# Tuning an antibody Fv against a Methylococcaceae carboxypeptidase family protein

The starting design is an antibody Fv set against a carboxypeptidase family protein from Methylococcaceae.

Target: MKKLRYTLILPCFLFSLYAFADEYPLNPQTQGDVTFVSGGIGEDERNAMKTIKGDYNLNLLFAAKGSGEFAADLNVRIADAKGNVLVETVTDGPYLFARLKPGNYIVTAEKDGKVMRQKARIGNNRATSLSFYWPQE

Starting design: VH: QVQLKESGPGLVQPSQTLSLTCTVSGFSLTSSEVNWVRQATGRGLEWMGGVGSGGSIDYNSALKSRLTITRDTSKSQVFLKMHSLQSEDTATYYCARQDNPPDKITHYFDAWGQGTTVTVSS VL: DIQMTQSPASLSASLGETVTIECRASEDVGILLAWYQQKPGKSPQLLIYNADRLETGVPSRFSGSGSGTQYSLKINSLQSEDVASYFCQHKDEDTATFGGGTKLELK

Here is the predicted structure of the unmutated complex.
Amino acid sequence: MKKLRYTLILPCFLFSLYAFADEYPLNPQTQGDVTFVSGGIGEDERNAMKTIKGDYNLNLLFAAKGSGEFAADLNVRIADAKGNVLVETVTDGPYLFARLKPGNYIVTAEKDGKVMRQKARIGNNRATSLSFYWPQE
Amino acid sequence: QVQLKESGPGLVQPSQTLSLTCTVSGFSLTSSEVNWVRQATGRGLEWMGGVGSGGSIDYNSALKSRLTITRDTSKSQVFLKMHSLQSEDTATYYCARQDNPPDKITHYFDAWGQGTTVTVSS
Amino acid sequence: DIQMTQSPASLSASLGETVTIECRASEDVGILLAWYQQKPGKSPQLLIYNADRLETGVPSRFSGSGSGTQYSLKINSLQSEDVASYFCQHKDEDTATFGGGTKLELK
Repeated sequence: MKKLRYTLILPCFLFSLYAFADEYPLNPQTQGDVTFVSGGIGEDERNAMKTIKGDYNLNLLFAAKGSGEFAADLNVRIADAKGNVLVETVTDGPYLFARLKPGNYIVTAEKDGKVMRQKARIGNNRATSLSFYWPQE
Repeated sequence: QVQLKESGPGLVQPSQTLSLTCTVSGFSLTSSEVNWVRQATGRGLEWMGGVGSGGSIDYNSALKSRLTITRDTSKSQVFLKMHSLQSEDTATYYCARQDNPPDKITHYFDAWGQGTTVTVSS
Repeated sequence: DIQMTQSPASLSASLGETVTIECRASEDVGILLAWYQQKPGKSPQLLIYNADRLETGVPSRFSGSGSGTQYSLKINSLQSEDVASYFCQHKDEDTATFGGGTKLELK
């Protein structure tokens, strides 16, 4: 008498499903007590930045004046009112989000020798947004 | 080739829920933002809310308590539901696109639907 | 939320005249300022983006200017097809706000 064998074939597409279901990874960093993240080049990274924006209370944007083209690789410093530098970094994209204690800060951004400074007031409720628009050549 | 078209009922009763559909073609809902804007007769434009390319939703704070925006990306459709209609909600309702290119800011509406007129009458 | 105040609410001008429409923001909006034209019975259409850039197909007699909280739309050499309502808009990642509009008519 021959025994009947059943071969169980698992669908290969089950493994491919969970291998590709990730959001674009961001690189949050910490300097002292300040957590920050920069990014937003490309659609997926920009969408990921928007997803986490609510965890931060300072939102910086860097772009070309006129065209609105994204700017990156800016040297950014965030200092408190006493002049203590809390964050010093190079941006990875047009956005930088930071979580700061309530208070007054000065944000300095430099690209190609051109320096721009803005004051930021951080409160207890609404996030503060600053935009830096670089002149085009 | 970018097109948006609003559809829904032209006449609704007070206190009912308005349901509108924006059907898009020539672009993907995963690469652009779609916003709802209304215009009452003899009045200006009022932004109601929008859905981003990643699916996040933003609302006008004055309307948020009675407004729901959703989408179905596979059908290229964006939906608007507004509860507790009143006569002041009589307006033309537009959907409009904000493109989301990978390399620049485009915070403006570069394409609009033709609009659908909704009358709220008792 | 940012408030956009537009003036004048209505404007009458003759063919060939230059007209200016003003838009004031309650806070600095940078380049996040657009202008729309709405011809009678039609949908709005983008006219100016990023404060001073003309949308494709917009005649060069239109120009936008301004920065900070004060912005202007200028129409040189008014044509009959320019009869429309004009709206300024601020939009960021979160919200949009329109000005109250300016209705432009021919004398």

Every structure and outcome here is computed, not measured. H: and L: mark the binder's heavy and light chains, each numbered sequentially, and unprefixed residues belong to the target.

CDR-H3 runs along the target's Gly68–Phe70 loop, pairing backbone to backbone, while H:Ile105 packs against Leu61, Ala63 and Phe70. Acidic residues in CDR-H2 and CDR-L3 meet the helical Lys50 and Lys53. CDR-L1 rests on Tyr133, and CDR-L2 meets Gly66 and Ser67. Each mutant is compared with the parent sequence, meaning the best design so far.

## 1. H:His107Trp

H:His107, in CDR-H3, has no steady contact with the target. Is the predicted effect of tryptophan on affinity positive, negative or null?

Result: Positive, and this mutant becomes the parent sequence. H:Trp107 packs against Leu61, so the larger ring probably covers hydrophobic surface that histidine leaves open. L:Asp94 also gains a salt bridge to Lys50, although some heavy-chain hydrogen bonds disappear.

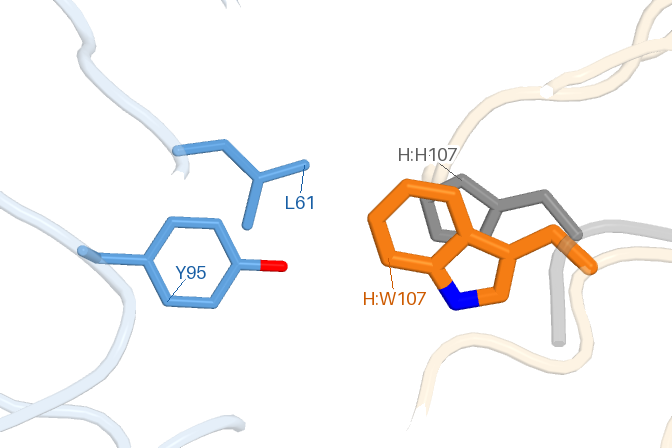
H:His107Trp is shown with Leu61 and Tyr95, the old side chain in gray, the new one in orange and target residues in blue. These views use one predicted model apiece and draw its polar contacts as dashes; a bond that most other predictions lack is treated as absent in the text.

## 2. L:Ile31Leu and L:Asp94Arg

L:Ile31 packs against Tyr133, and L:Asp94 forms salt bridges with Lys50 and Lys53. What affinity change is expected?

Result: A large predicted decrease. L:Leu31 touches Lys65 and Tyr133, but L:Arg94 finds no lasting partner, and the bridge from H:Asp58 to Lys50 also goes. Placing a positive charge beside two lysines is the likelier cause, though neither mutation is tested alone.

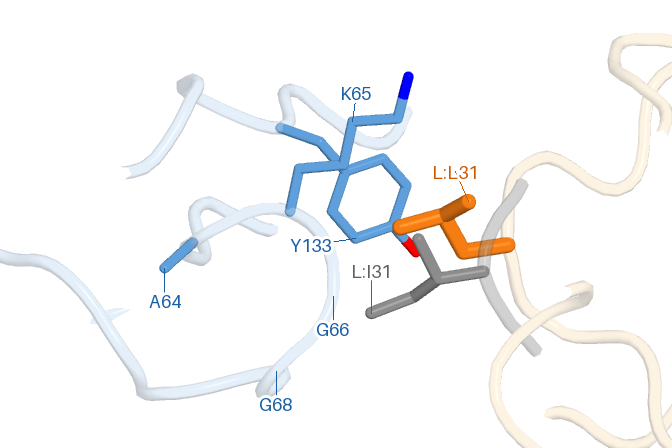
L:Ile31Leu is shown with Ala64, Lys65, Gly66, Gly68 and Tyr133.

## 3. H:Asn100Thr and H:Asp103Tyr

In CDR-H3, H:Asn100 hydrogen-bonds to Glu43 and Arg46. H:Asp103 pairs with the Phe70 backbone and lies near the similarly charged Glu69. Imagine both replaced: how would affinity compare?

Result: Predicted affinity is roughly unchanged, so the parent sequence stays. H:Thr100 only grazes its neighbours, while H:Tyr103 keeps the backbone bond. Relief of charge repulsion may offset the lost hydrogen bonds.

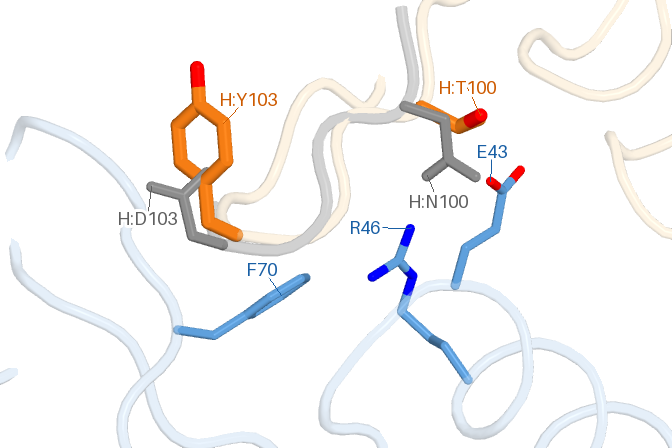
H:Asp103Tyr and H:Asn100Thr are shown with Glu43, Arg46 and Phe70.

## 4. H:Thr30Lys, H:Asp103Ser and L:Glu93Phe

H:Thr30, in CDR-H1, brushes Glu43, and H:Asp103 pairs with Phe70. L:Glu93 hydrogen-bonds to Tyr95 and, through its backbone, to Lys50. Is this mutant a stronger binder or a weaker one?

Result: A much weaker one, as modelled. H:Lys30 makes no stable contact, and H:Ser103 retains the backbone bond. L:Phe93 packs against Lys50, Lys53, Tyr95 and Phe97, but L:Asp94 loses its bridge to Lys50. Extra packing may be a poor trade for negative charge here.

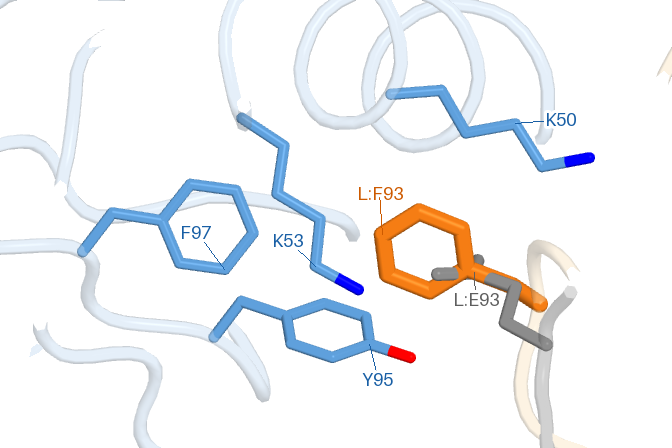
L:Glu93Phe is shown with Lys50, Lys53, Tyr95 and Phe97.

## 5. H:Ser56Arg and L:Leu32Phe

H:Ser56, in CDR-H2, lightly touches Lys50, as L:Leu32 in CDR-L1 does Tyr133. Would the Fv bind better or worse after these mutations?

Result: Far worse, by prediction. The complex cannot be placed reliably, so no contacts explain the drop. Arginine might repel Lys50, or phenylalanine might crowd Tyr133, but both are guesses.

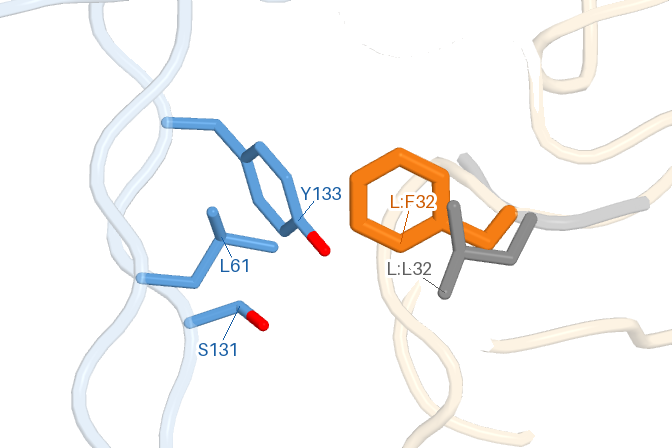
L:Leu32Phe is shown with Leu61, Ser131 and Tyr133.

## 6. L:Leu32Glu and L:Glu93Asp

L:Leu32 just reaches Tyr133, while L:Glu93 hydrogen-bonds to Lys50 and Tyr95. Is the effect on affinity positive, negative or null?

Result: Positive in the prediction, and both mutations join the parent sequence. L:Glu32 hydrogen-bonds to Ser131 and Tyr133, whose hydroxyls suit a carboxylate, and packs against the tyrosine. L:Asp93 trades the Tyr95 bond for a salt bridge to Lys53, and H:Ile105 now reaches Tyr133. Either mutation could account for the gain.

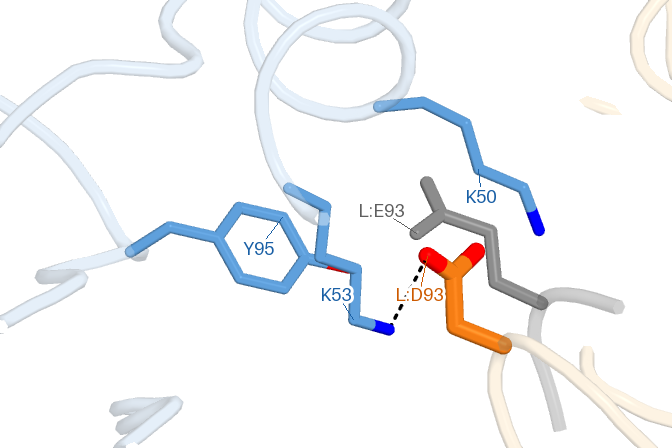
L:Glu93Asp is shown with Lys50, Lys53 and Tyr95.

## 7. H:Pro101Gly, H:Trp107Leu and L:Ala51Thr

The H:Pro101 backbone bonds to Arg46, H:Trp107 covers Leu61, and L:Ala51 in CDR-L2 has no regular partner. What affinity change is expected?

Result: A steep computed decrease. H:Gly101 keeps its bond, but H:Asn100 and H:Pro102 lose hydrogen bonds to Arg46. H:Leu107 leaves Leu61 and merely skims Tyr133, while L:Thr51 adds no contact. Losing the large ring plausibly hurts, and glycine may loosen the loop.

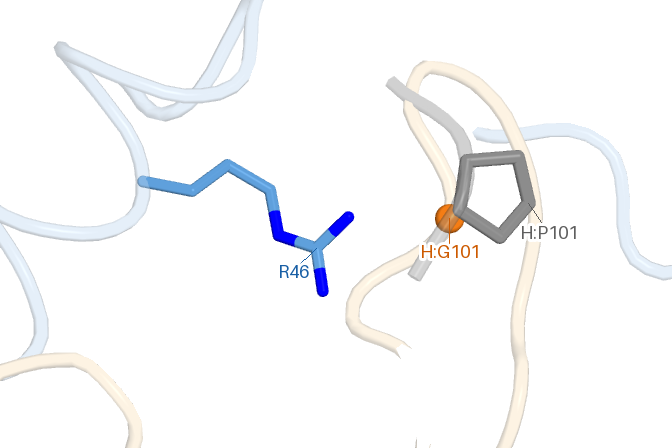
H:Pro101Gly is shown with Arg46.

## 8. H:Lys104Ala, L:Gly30Val and L:Ile31Leu

H:Lys104 lies against Glu69. In CDR-L1, L:Gly30 grazes Tyr133, and L:Ile31 packs against Lys65 and Tyr133. Picture a version with all three mutations: how would its affinity compare?

Result: Predicted affinity is much lower. H:Ala104 gives up Glu69 and bonds to Arg46 through its backbone, while H:Pro102 loses that partner. L:Val30 packs against Ser131 and Tyr133, and L:Leu31 keeps the same neighbours. Removing a lysine beside a glutamate may be costly, although L:Ile31Leu is common to this drop and that of mutant 2.

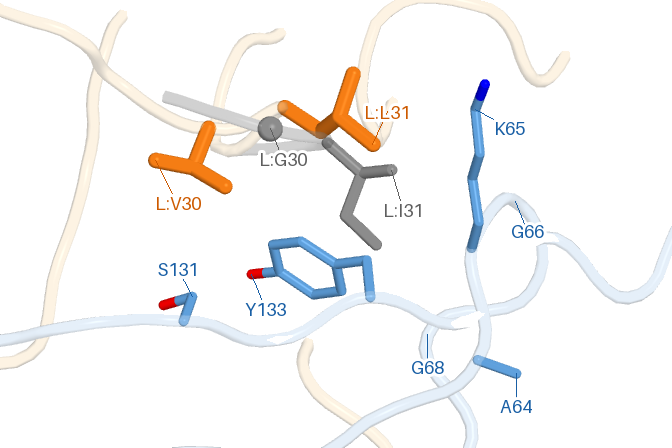
L:Ile31Leu and L:Gly30Val are shown with Ala64, Lys65, Gly66, Gly68, Ser131 and Tyr133.

## 9. H:Pro101Ile, H:Asp103Lys and L:Thr95Ile

H:Pro101 bonds to Arg46, H:Asp103 pairs with Phe70 close to Glu69, and L:Thr95 in CDR-L3 makes no steady contact. Which describes this mutant better, a stronger binder or a weaker one?

Result: A stronger one, as computed, and all three mutations carry forward. Neither isoleucine settles against the target. Backbone bonds to Arg46 vanish, while H:Ser53 and H:Asn100 gain bonds to Glu43. H:Lys103 keeps the Phe70 pairing and removes the repulsion with Glu69, which may help, although no salt bridge forms and its contribution is not isolated.

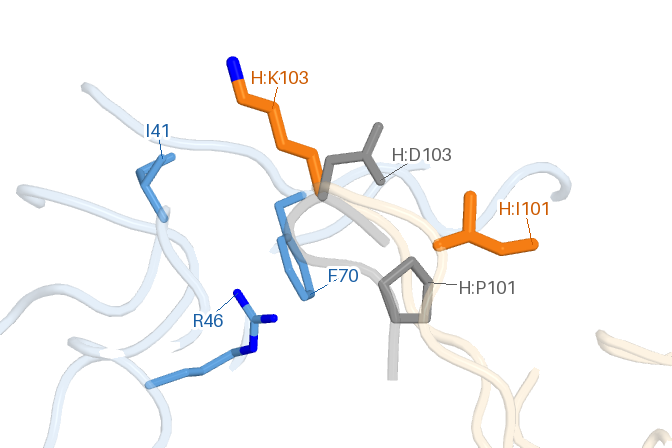
H:Asp103Lys and H:Pro101Ile are shown with Ile41, Arg46 and Phe70.

## 10. H:Asp58Gly and L:Glu32Arg

H:Asp58, in CDR-H2, forms a salt bridge with Lys50. L:Glu32 bonds to Ser131 and Tyr133. Would the Fv bind better or worse with these replaced?

Result: Predicted binding is far worse. H:Gly58 has no side chain to reach Lys50. L:Arg32 keeps the hydrogen bonds but stops packing against Tyr133, and H:Ile105 loses its packing on Gly68 and Tyr133. The missing bridge and looser packing may both contribute.

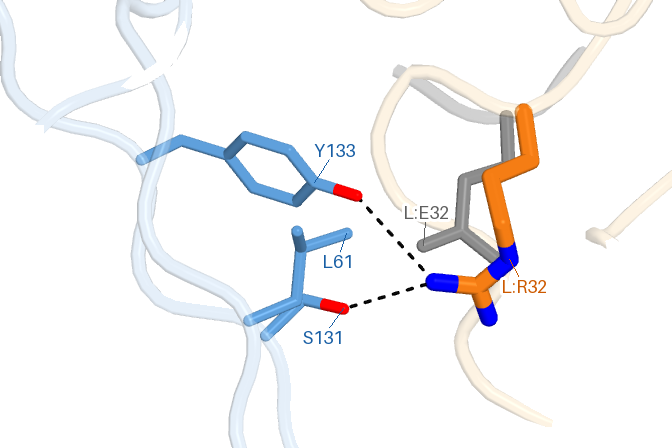
L:Glu32Arg is shown with Leu61, Ser131 and Tyr133.

## 11. H:Lys103Tyr, L:Glu32Leu and L:Ala51Thr

H:Lys103 pairs with Phe70, L:Glu32 holds Ser131 and Tyr133, and L:Ala51 has no stable contact. Is the effect on affinity positive, negative or null?

Result: Negative in the model. H:Tyr103 retains the backbone bond, and L:Thr51 again finds no partner. L:Leu32 cannot make glutamate's hydrogen bonds, and H:Ile105 loses packing against Ala63, Gly68 and Tyr133. This suggests that L:Glu32 helps seat the neighbouring loop.

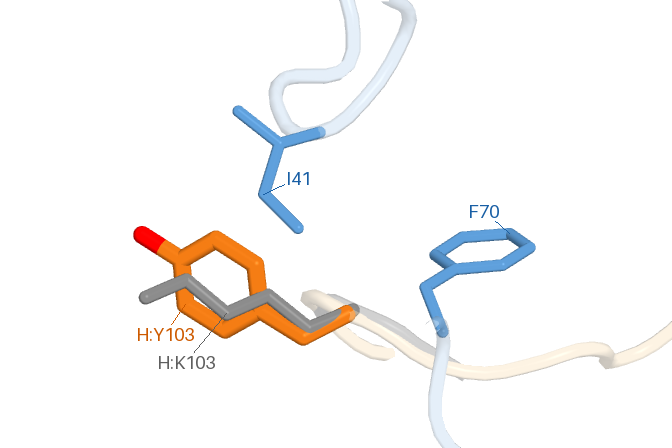
H:Lys103Tyr is shown with Ile41 and Phe70.

## 12. L:Arg53Tyr

L:Arg53, in CDR-L2, packs against Gly66 and hydrogen-bonds to its backbone. What affinity change is expected from tyrosine?

Result: None to speak of is predicted, and the parent sequence keeps arginine. L:Tyr53 lies over Gly66 and Ser67 and bonds to the Ser67 backbone. Both side chains offer a flat surface and a hydrogen-bond donor, so positive charge seems dispensable here.

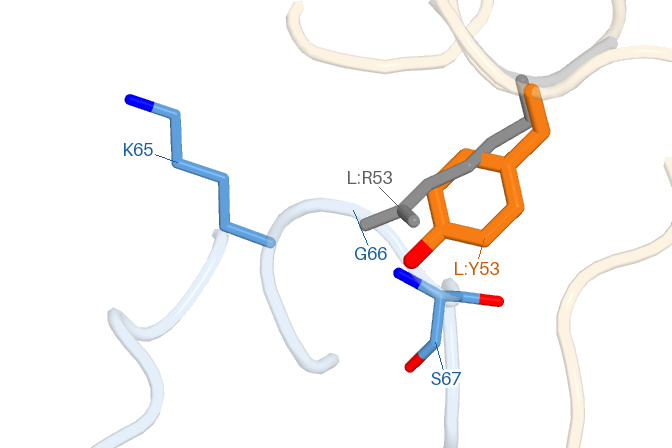
L:Arg53Tyr is shown with Lys65, Gly66 and Ser67.

## 13. H:Gly54Trp and H:Lys103Asn

H:Gly54, in CDR-H2, makes glancing contact with Asn47, and H:Lys103 pairs with Phe70. Imagine both mutated: how would affinity compare?

Result: Modelled affinity is lower. H:Trp54 packs against Tyr24, Glu43, Asp44 and Asn47, but H:Ser53 loses its bond to Asn47. H:Asn103 preserves the backbone pairing. A bulky ring may suit this largely polar patch poorly, or the lysine's charge may be missed.

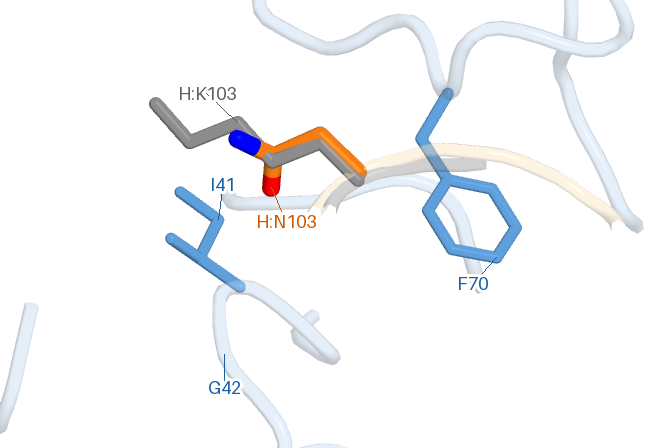
H:Lys103Asn is shown with Ile41, Gly42 and Phe70.

## 14. L:Gly30Pro and L:Arg53Glu

L:Gly30 brushes Tyr133, and L:Arg53 holds the Gly66 backbone. Is this mutant a stronger binder or a weaker one?

Result: A far weaker one, according to the prediction. L:Pro30 packs against Tyr133, but H:Ile105 loses that contact, and L:Glu53 scarcely reaches Gly66. Glutamate lacks the donor that arginine and tyrosine share, and proline may distort CDR-L1.

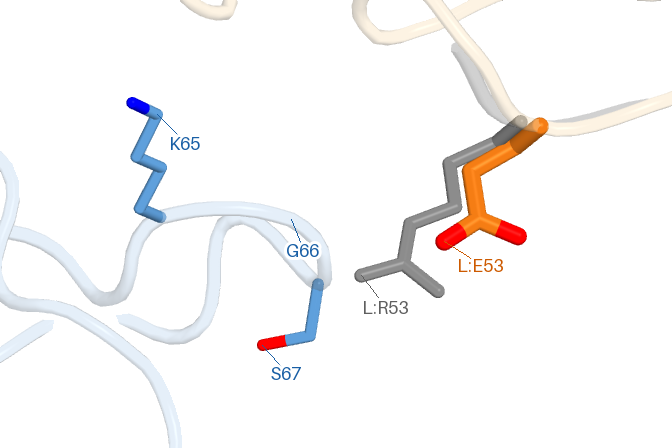
L:Arg53Glu is shown with Lys65, Gly66 and Ser67.

## What the predictions favor

The best design is mutant 9, predicted to bind far better than the start, with a confidently modelled interface. It carries H:Pro101Ile, H:Asp103Lys, H:Trp107 in place of histidine, L:Leu32Glu, L:Glu93Asp and L:Thr95Ile.

Final design: VH: QVQLKESGPGLVQPSQTLSLTCTVSGFSLTSSEVNWVRQATGRGLEWMGGVGSGGSIDYNSALKSRLTITRDTSKSQVFLKMHSLQSEDTATYYCARQDNIPKKITWYFDAWGQGTTVTVSS VL: DIQMTQSPASLSASLGETVTIECRASEDVGIELAWYQQKPGKSPQLLIYNADRLETGVPSRFSGSGSGTQYSLKINSLQSEDVASYFCQHKDDDIATFGGGTKLELK

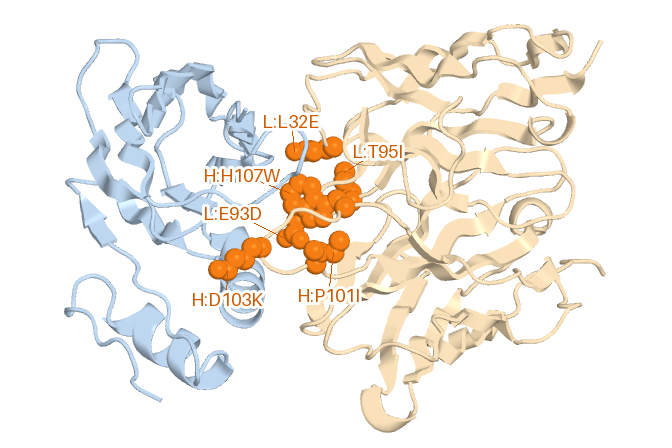
The final complex is shown with the target in pale blue, the binder in pale orange and side chains that differ from the start as orange spheres.

The predictions favor a hydrophobic centre, with H:Ile105 against Ala63, Gly68, Phe70 and Tyr133, and a large aromatic at H:107 over Leu61. That tryptophan is the only gain traced to a single mutation.

Around this centre, they favor acids at H:58, L:93 and L:94 facing Lys50 and Lys53, and glutamate at L:32 for Ser131 and Tyr133. Small polar residues at H:53 and H:100 meet Glu43 and Asn47. L:53 accepts arginine or tyrosine against the Gly66–Ser67 backbone. Near Glu69, the best design has lysines at H:103 and H:104, though the Phe70 backbone bond survives every substitution at H:103.

The changes to avoid, each judged only in combination, are removing acids or adding positive charge near Lys50 and Lys53, shrinking H:Trp107 or H:Lys104, replacing L:Ile31 with leucine, and putting an acid at L:53. Added bulk at H:54, L:30 or L:93 makes new contacts, yet every mutant carrying it is predicted to bind more weakly.